Engineer: The target is the bacterial Activator of Hsp90 ATPase homologue 1/2-like C-terminal domain-containing protein.

Target sequence: MPEPNVVHNTFTVERLLPQTPERVFAAFADPAKKRKWFAEGHSHEVLQFEGDFRVGGTELTRYRMSDKTPFPGVELATEGTYLDIVPNQRIVQASFMSIGGRTISTSMATIEFVRNDIGTELVLTHQAAFFEGSDGPKMREDGWRKLFDKLASTM

Starting minibinder: MLSFKEVLDLFKKLKEEGKLDLKVIAKILKENGYEDLLEVLEASKNKKDIREFFKNLFKKAKEEGIADVTVFSLLASIYSDFTGDFSPQGFSDD

Analyst: All structures and binding effects here are computed, not measured.

Engineer: The first design makes Phe54→Gln in binder helix 4, where the phenylalanine rests against target Pro70. Is that a gain or a loss for binding, in your view?

Analyst: A large predicted loss. No reliable bound arrangement emerges. Aromatic rings stack well against proline, and a flexible, polar glutamine probably cannot replace that flat face.

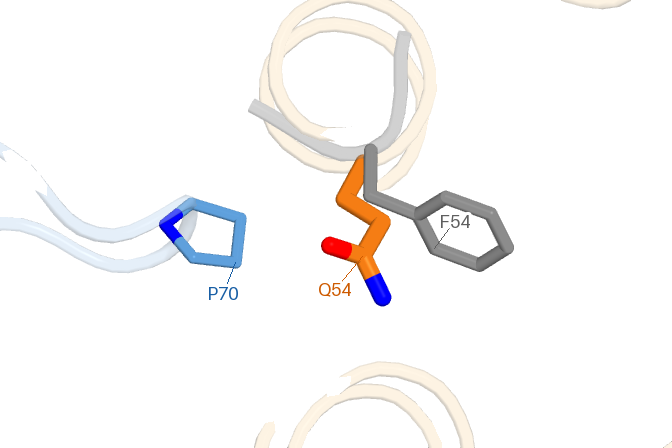
Phe54→Gln beside target Pro70, with the old side chain gray, the new one orange and the target blue. Throughout, dashed lines are the polar contacts of just the one model drawn; a bond that most other predictions lack is treated as absent in the text.

Engineer: Binder Phe58, Leu75 and Phe86 all touch target Phe71, with Phe58 also reaching target Val74 and Phe86 reaching Met65. Would dropping the design with Phe58→Val, Leu75→Pro and Phe86→Met mean missing a better binder?

Analyst: No, predicted binding declines sharply, with no dependable placement. Two rings disappear from around target Phe71, and proline may disrupt helix 5, but their shares of the damage cannot be separated.

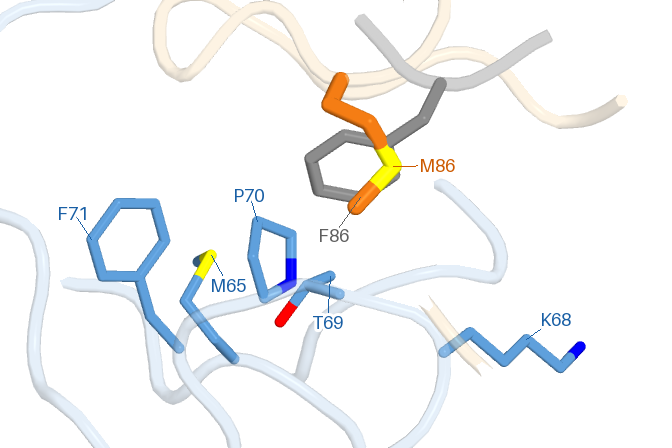
Phe86→Met with target Met65, Thr69, Pro70 and Phe71.

Engineer: Ser73 in binder helix 5 hydrogen-bonds to the backbone of target Gly133. Is Ser73→Leu expected to keep, gain or lose binding?

Analyst: It is expected to lose binding. Leucine touches target Gly133 and Ile104, and binder Phe91 picks up target Thr69, but the hydrogen bond is gone. A small polar residue may fit better so near the target's backbone.

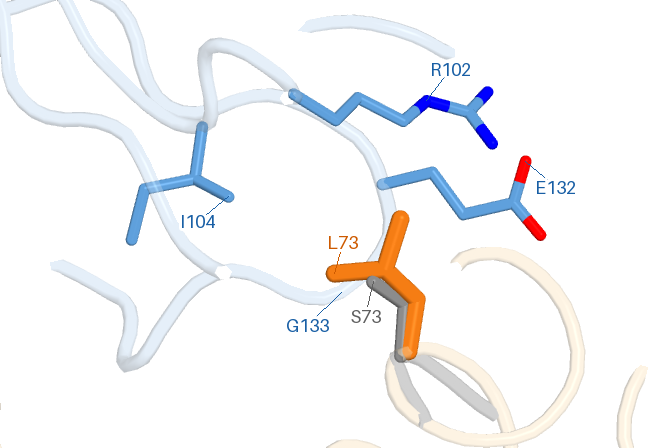
Ser73→Leu near target Ile104 and Gly133, with the old binder laid onto the new pose.

Engineer: Binder Lys55 hydrogen-bonds to target Asp67's backbone and touches Pro70 and Pro72. In the binder's tail, Asp93 hydrogen-bonds to target His42 and Ser43, while Asp94 has no lasting partner. Are Lys55→Arg, Asp93→Glu and Asp94→Asn together a gain or a loss?

Analyst: A wash in the predictions, so the baseline stays. Arg55 adds a bond to target Thr69's backbone but leaves Pro72. Glu93 touches target His42 without the hydrogen bonds, while Asn94 bonds to target Lys146's backbone and meets Lys150. These trades may cancel.

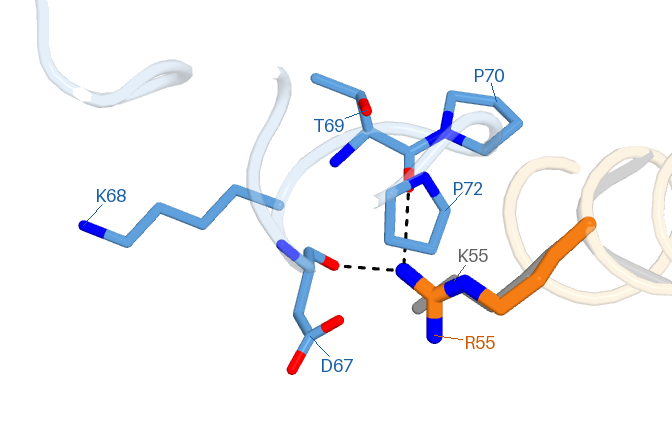
Lys55→Arg with target Asp67, Thr69, Pro70 and Pro72.

Engineer: Asp93→Tyr alone replaces that same partner of target His42 and Ser43. Would I miss a better binder by dropping it?

Analyst: No, it is predicted to bind about the same. Tyrosine bonds to target Ser43 through its own backbone and lies against Thr69 and Pro70, suggesting that the aspartate's interactions are replaceable.

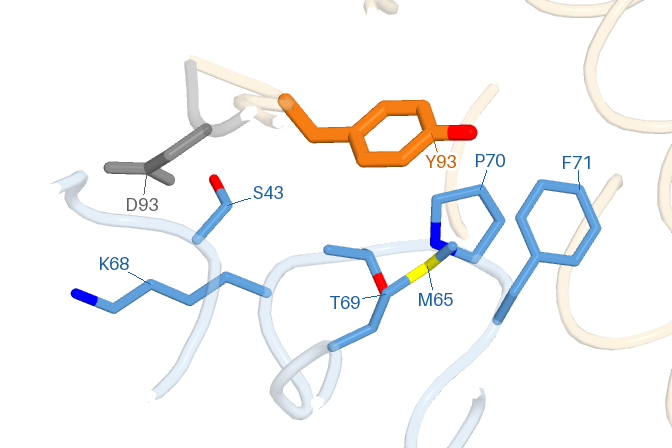
Asp93→Tyr near target Ser43, Thr69 and Pro70, with the old binder laid onto the new pose.

Engineer: In binder helix 5, Phe72 contacts target Met65, Phe71, Val74 and Ile99, and Tyr79 meets target Pro70. Binder Pro88 has no consistent contact. Should Phe72→Tyr, Tyr79→Arg and Pro88→Lys keep, gain or lose binding?

Analyst: They are expected to lose a great deal, and no trustworthy complex forms. A hydroxyl in a greasy patch or a missing ring beside target Pro70 could be responsible, though no substitution is isolated.

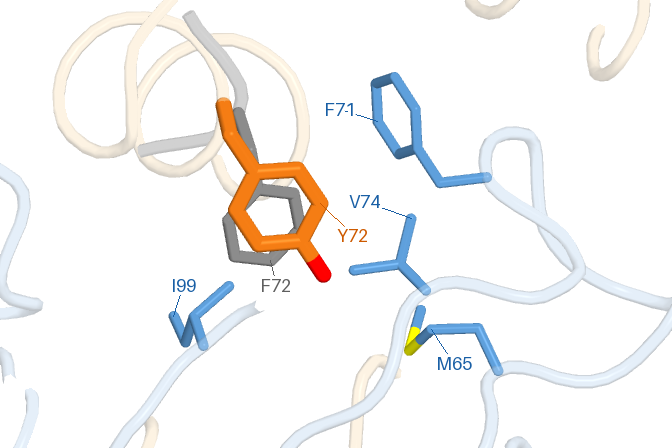
Phe72→Tyr with target Met65, Phe71, Val74 and Ile99.

Engineer: Along binder helix 4, Arg51 contacts target Lys68 through Pro70, Phe58 covers target Phe71 and Val74, and Lys62 bonds to target Pro72's backbone. Are Arg51→Lys, Phe58→Met and Lys62→Leu a gain or a loss?

Analyst: A large computed loss, leaving the binder's position uncertain. Methionine lacks the ring and leucine cannot donate a side-chain hydrogen bond, so several costs may combine.

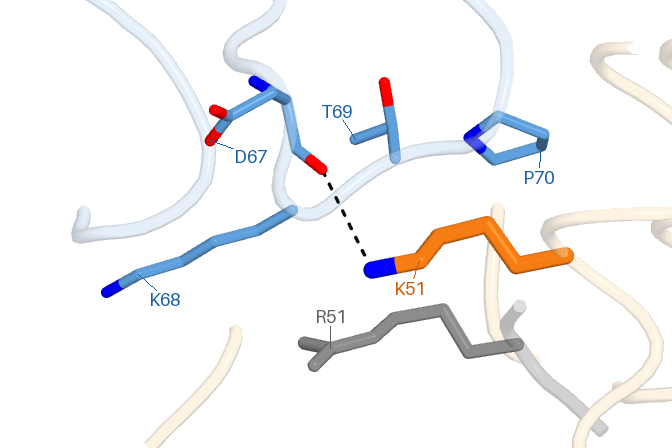
Arg51→Lys with target Lys68, Thr69 and Pro70.

Engineer: Phe54→Tyr adds a hydroxyl to the ring against target Pro70. Would dropping it mean missing a better binder?

Analyst: No, predicted binding declines, though less than with glutamine. The placement is again unreliable. Keeping the ring probably helps, but this position seems to prefer it entirely nonpolar.

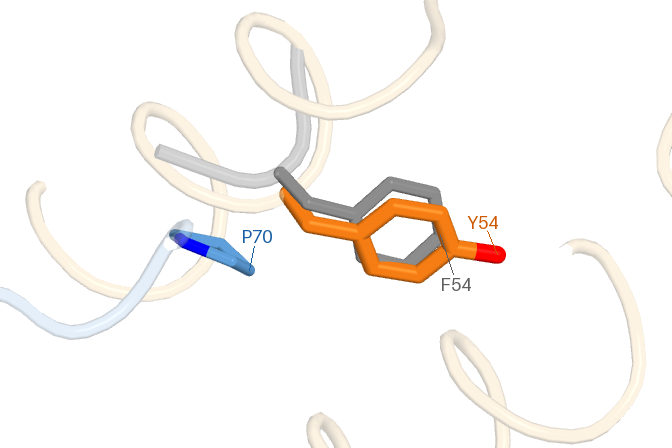
Phe54→Tyr beside target Pro70.

Engineer: Val40 sits in a binder loop with no lasting target contact. Is Val40→Lys expected to keep, gain or lose binding?

Analyst: It is expected to gain, and it becomes the baseline. Lysine has no regular target partner either, and binder Arg51 loses its bond to target Lys68's backbone. The contacts do not explain the improvement.

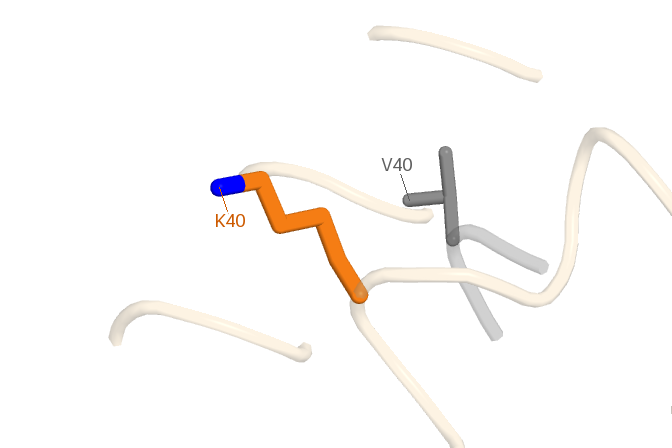
Val40→Lys, with no target residue near enough to draw.

Engineer: Thr70 in binder helix 5 only grazes target Glu132 and Gly133. Is Thr70→Val a gain or a loss?

Analyst: Neither, by prediction, so threonine stays. Valine settles against target Glu132 and binder Gln89 reaches target Leu147, but bonds to the backbones of target Met139 and His42 disappear, perhaps offsetting that.

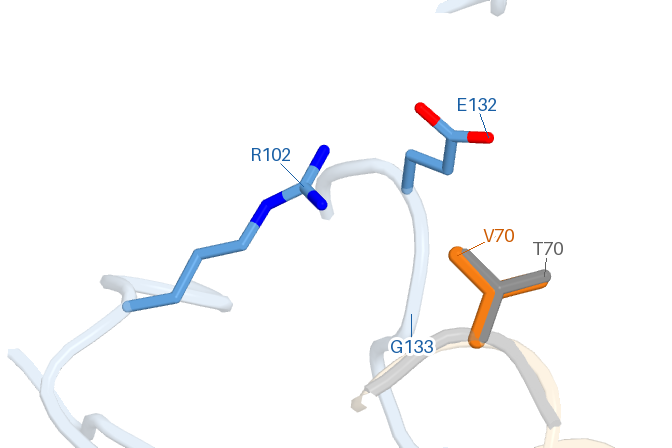
Thr70→Val with target Arg102, Glu132 and Gly133.

Engineer: Phe54→Lys puts a charged chain where the ring meets target Pro70. Would leaving it out cost me a better binder?

Analyst: No, modelled binding falls steeply, with no credible docking. Glutamine, tyrosine and lysine together suggest a need for a nonpolar ring, whether for the contact itself or for the binder's fold.

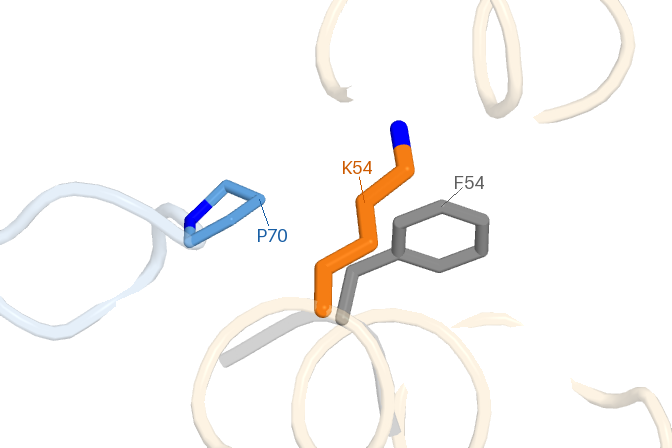
Phe54→Lys beside target Pro70.

Engineer: Binder Tyr79 also leans on target Pro70. Should Tyr79→Asp keep, gain or lose binding?

Analyst: It is expected to lose heavily, and the complex is poorly defined. Short, charged aspartate probably cannot cover the proline and is costly to shield from water.

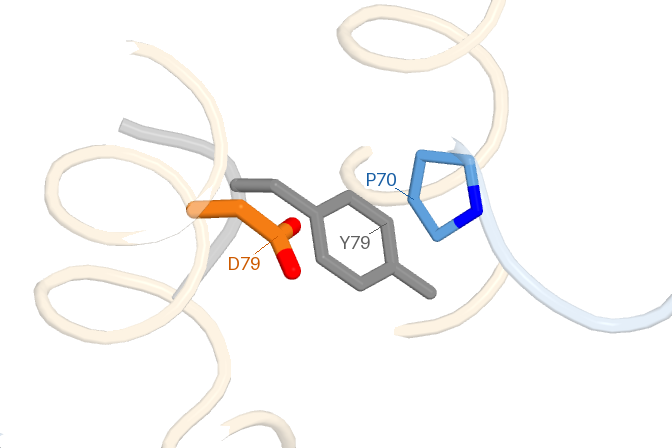
Tyr79→Asp beside target Pro70.

Engineer: Binder Phe58 and Leu75 share target Phe71, while binder Asp93 now contacts target Gly41 and His42. Are Phe58→Leu, Leu75→Ala and Asp93→Glu a gain or a loss?

Analyst: A large predicted loss, without a dependable bound structure. Glu93 is tolerated in an earlier combination, so the smaller side chains around target Phe71 are the likelier cause.

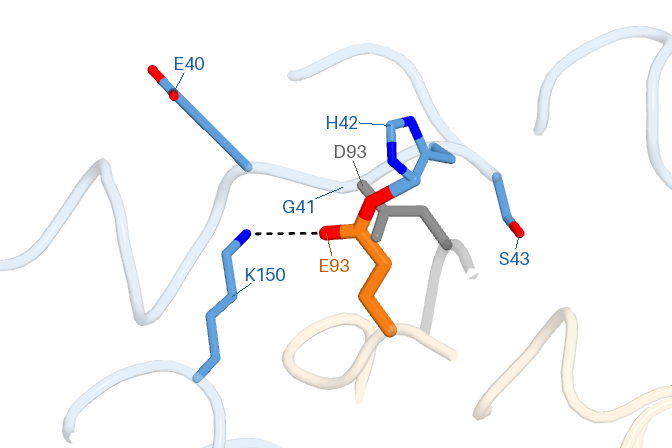
Asp93→Glu with target Gly41, His42 and Ser43.

Engineer: Binder Phe58 touches target Phe71 and Val74, Tyr79 touches target Pro70, and Gln89 meets target Met97, Arg140 and Trp144. Would dropping Phe58→Lys, Tyr79→Trp and Gln89→Glu mean missing a better binder?

Analyst: No, predicted binding declines greatly. Glu89 forms a salt bridge with target Arg140 but sits near the like-charged Asp135. Trp79 retains target Pro70, while Lys58 keeps Phe71 and loses Val74. Charge in that hydrophobic patch may outweigh the salt bridge, though the effects are entangled.

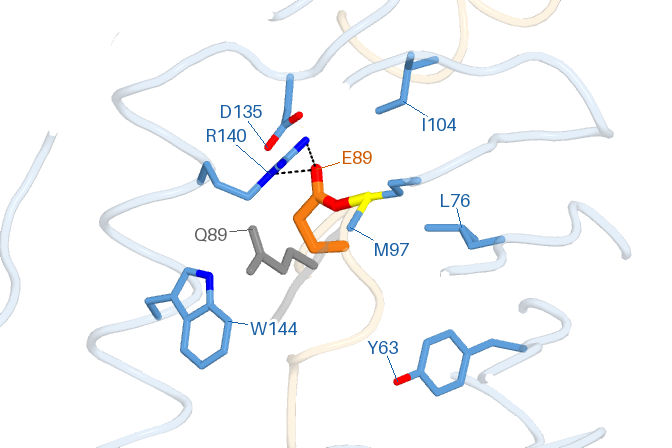
Gln89→Glu with target Met97, Asp135, Arg140 and Trp144.

Engineer: Phe72→Tyr, Leu75→His and Tyr79→Leu alter the face of helix 5 that covers target Pro70, Phe71 and their neighbours. Is this design expected to keep, gain or lose binding?

Analyst: A severe loss is expected, with no convincing placement. Added polarity around target Phe71 and the missing ring at Pro70 are both plausible contributors.

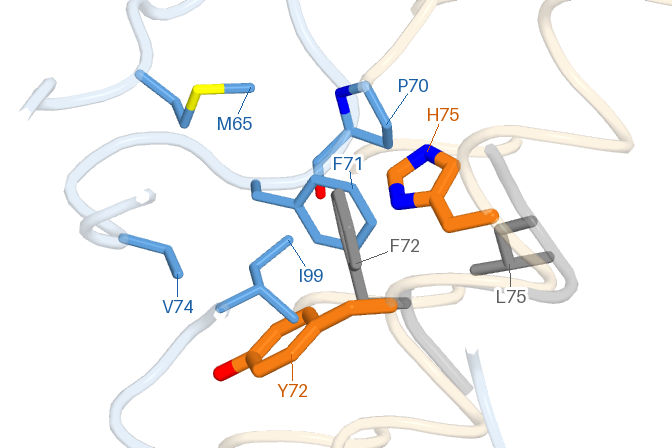
Phe72→Tyr and Leu75→His with target Met65, Pro70, Phe71, Val74 and Ile99.

Engineer: Binder Ala76 touches target Phe71. In the tail, Phe91 meets target His44, Tyr63, Met65 and Leu76, and Asp93 meets target Gly41 and His42. Are Ala76→Ser, Phe91→Met and Asp93→Ser a gain or a loss?

Analyst: A predicted wash, so none carries forward. Ser76 still touches target Phe71. Met91 keeps the ring's partners except Leu76 and bonds through its backbone to target Ser43, while Ser93 moves to target Lys68. Serine's small size and methionine's greasiness probably preserve enough of the fit.

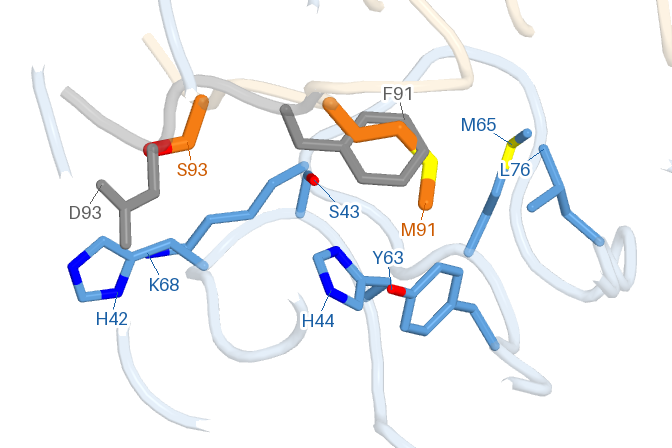
Phe91→Met and Asp93→Ser with target Ser43, His44, Tyr63, Met65, Lys68 and Leu76.

Engineer: In this baseline, Pro88 in the binder's tail touches target Leu76 and Asp135, and its backbone bonds to target Tyr63. Would dropping Pro88→Phe mean missing a better binder?

Analyst: Yes, keep it as the new baseline, since it is predicted to bind far better. Phenylalanine retains target Leu76 and Asp135 and adds Met97, Ile99, Ile104, Ser134 and Met139. It apparently fills a largely hydrophobic pocket that proline only skirts, outweighing the hydrogen bonds lost by binder Ser73 and Ser87.

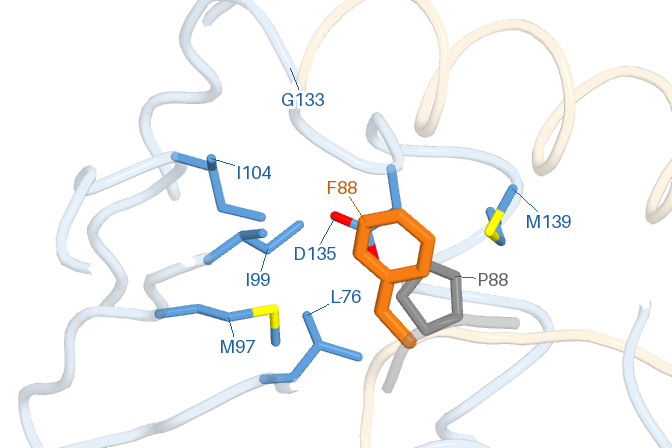
Pro88→Phe with target Leu76, Met97, Ile99, Ile104, Asp135 and Met139.

Engineer: Binder Ser80 in helix 5 brushes target Met139, Ser87 brushes target Met139 and Gly143, and Phe91 contacts target His44 and Met65. Should Ser80→His, Ser87→Thr and Phe91→Tyr keep, gain or lose binding?

Analyst: They are expected to gain, and all three join the baseline. His80 lies against target Met139 and hydrogen-bonds to Asp142. Thr87 contacts both of those and Gly143, while Tyr91 shifts to target Ser43. Fuller coverage of the target helix bearing Asp142 may explain the gain, but no single substitution can take the credit.

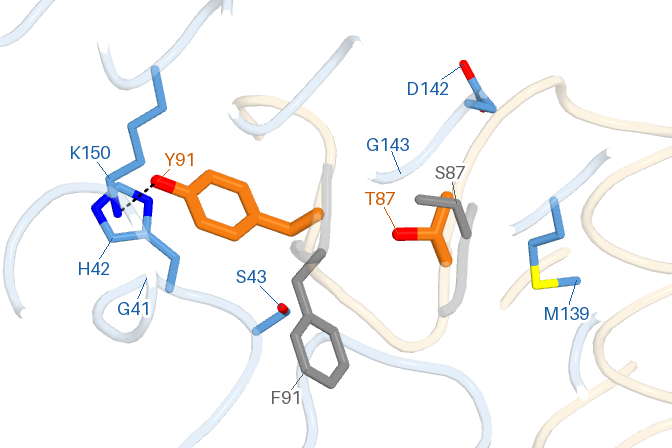
Phe91→Tyr and Ser87→Thr near target Ser43, Met139, Asp142 and Gly143, with the old binder laid onto the new pose.

Engineer: Which design is best overall?

Analyst: The one carrying Val40→Lys, Ser80→His, Ser87→Thr, Pro88→Phe and Phe91→Tyr. It is predicted to bind far better than the start, with a confidently modelled interface.

Its sequence: MLSFKEVLDLFKKLKEEGKLDLKVIAKILKENGYEDLLEKLEASKNKKDIREFFKNLFKKAKEEGIADVTVFSLLASIYHDFTGDFTFQGYSDD

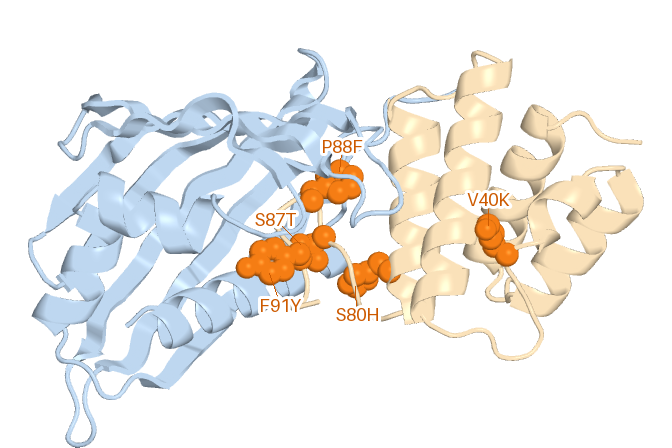
The final complex, with the target pale blue, the binder pale orange and side chains that differ from the start as orange spheres.

Engineer: What does this target want from a binder?

Analyst: The predictions favor a hydrophobic cradle around target Pro70 and Phe71. Binder Phe54 and Tyr79 supply rings for the proline, while Phe58, Phe72, Leu75, Phe86 and a small residue at 76 surround the phenylalanine, although the evidence for that second group comes from combined substitutions.

They also favor a large nonpolar ring at binder position 88, reaching target Leu76, Met97, Ile99 and Ile104. Binder His80, Thr87 and Tyr91 help as a set, serine is preferred over leucine at 73, and Lys40 helps for unclear reasons. Position 93 accepts varied side chains.

They disfavor polarity at binder position 54, even an added hydroxyl, as well as aspartate at 79 and combinations that shrink the cradle's large side chains or make them polar.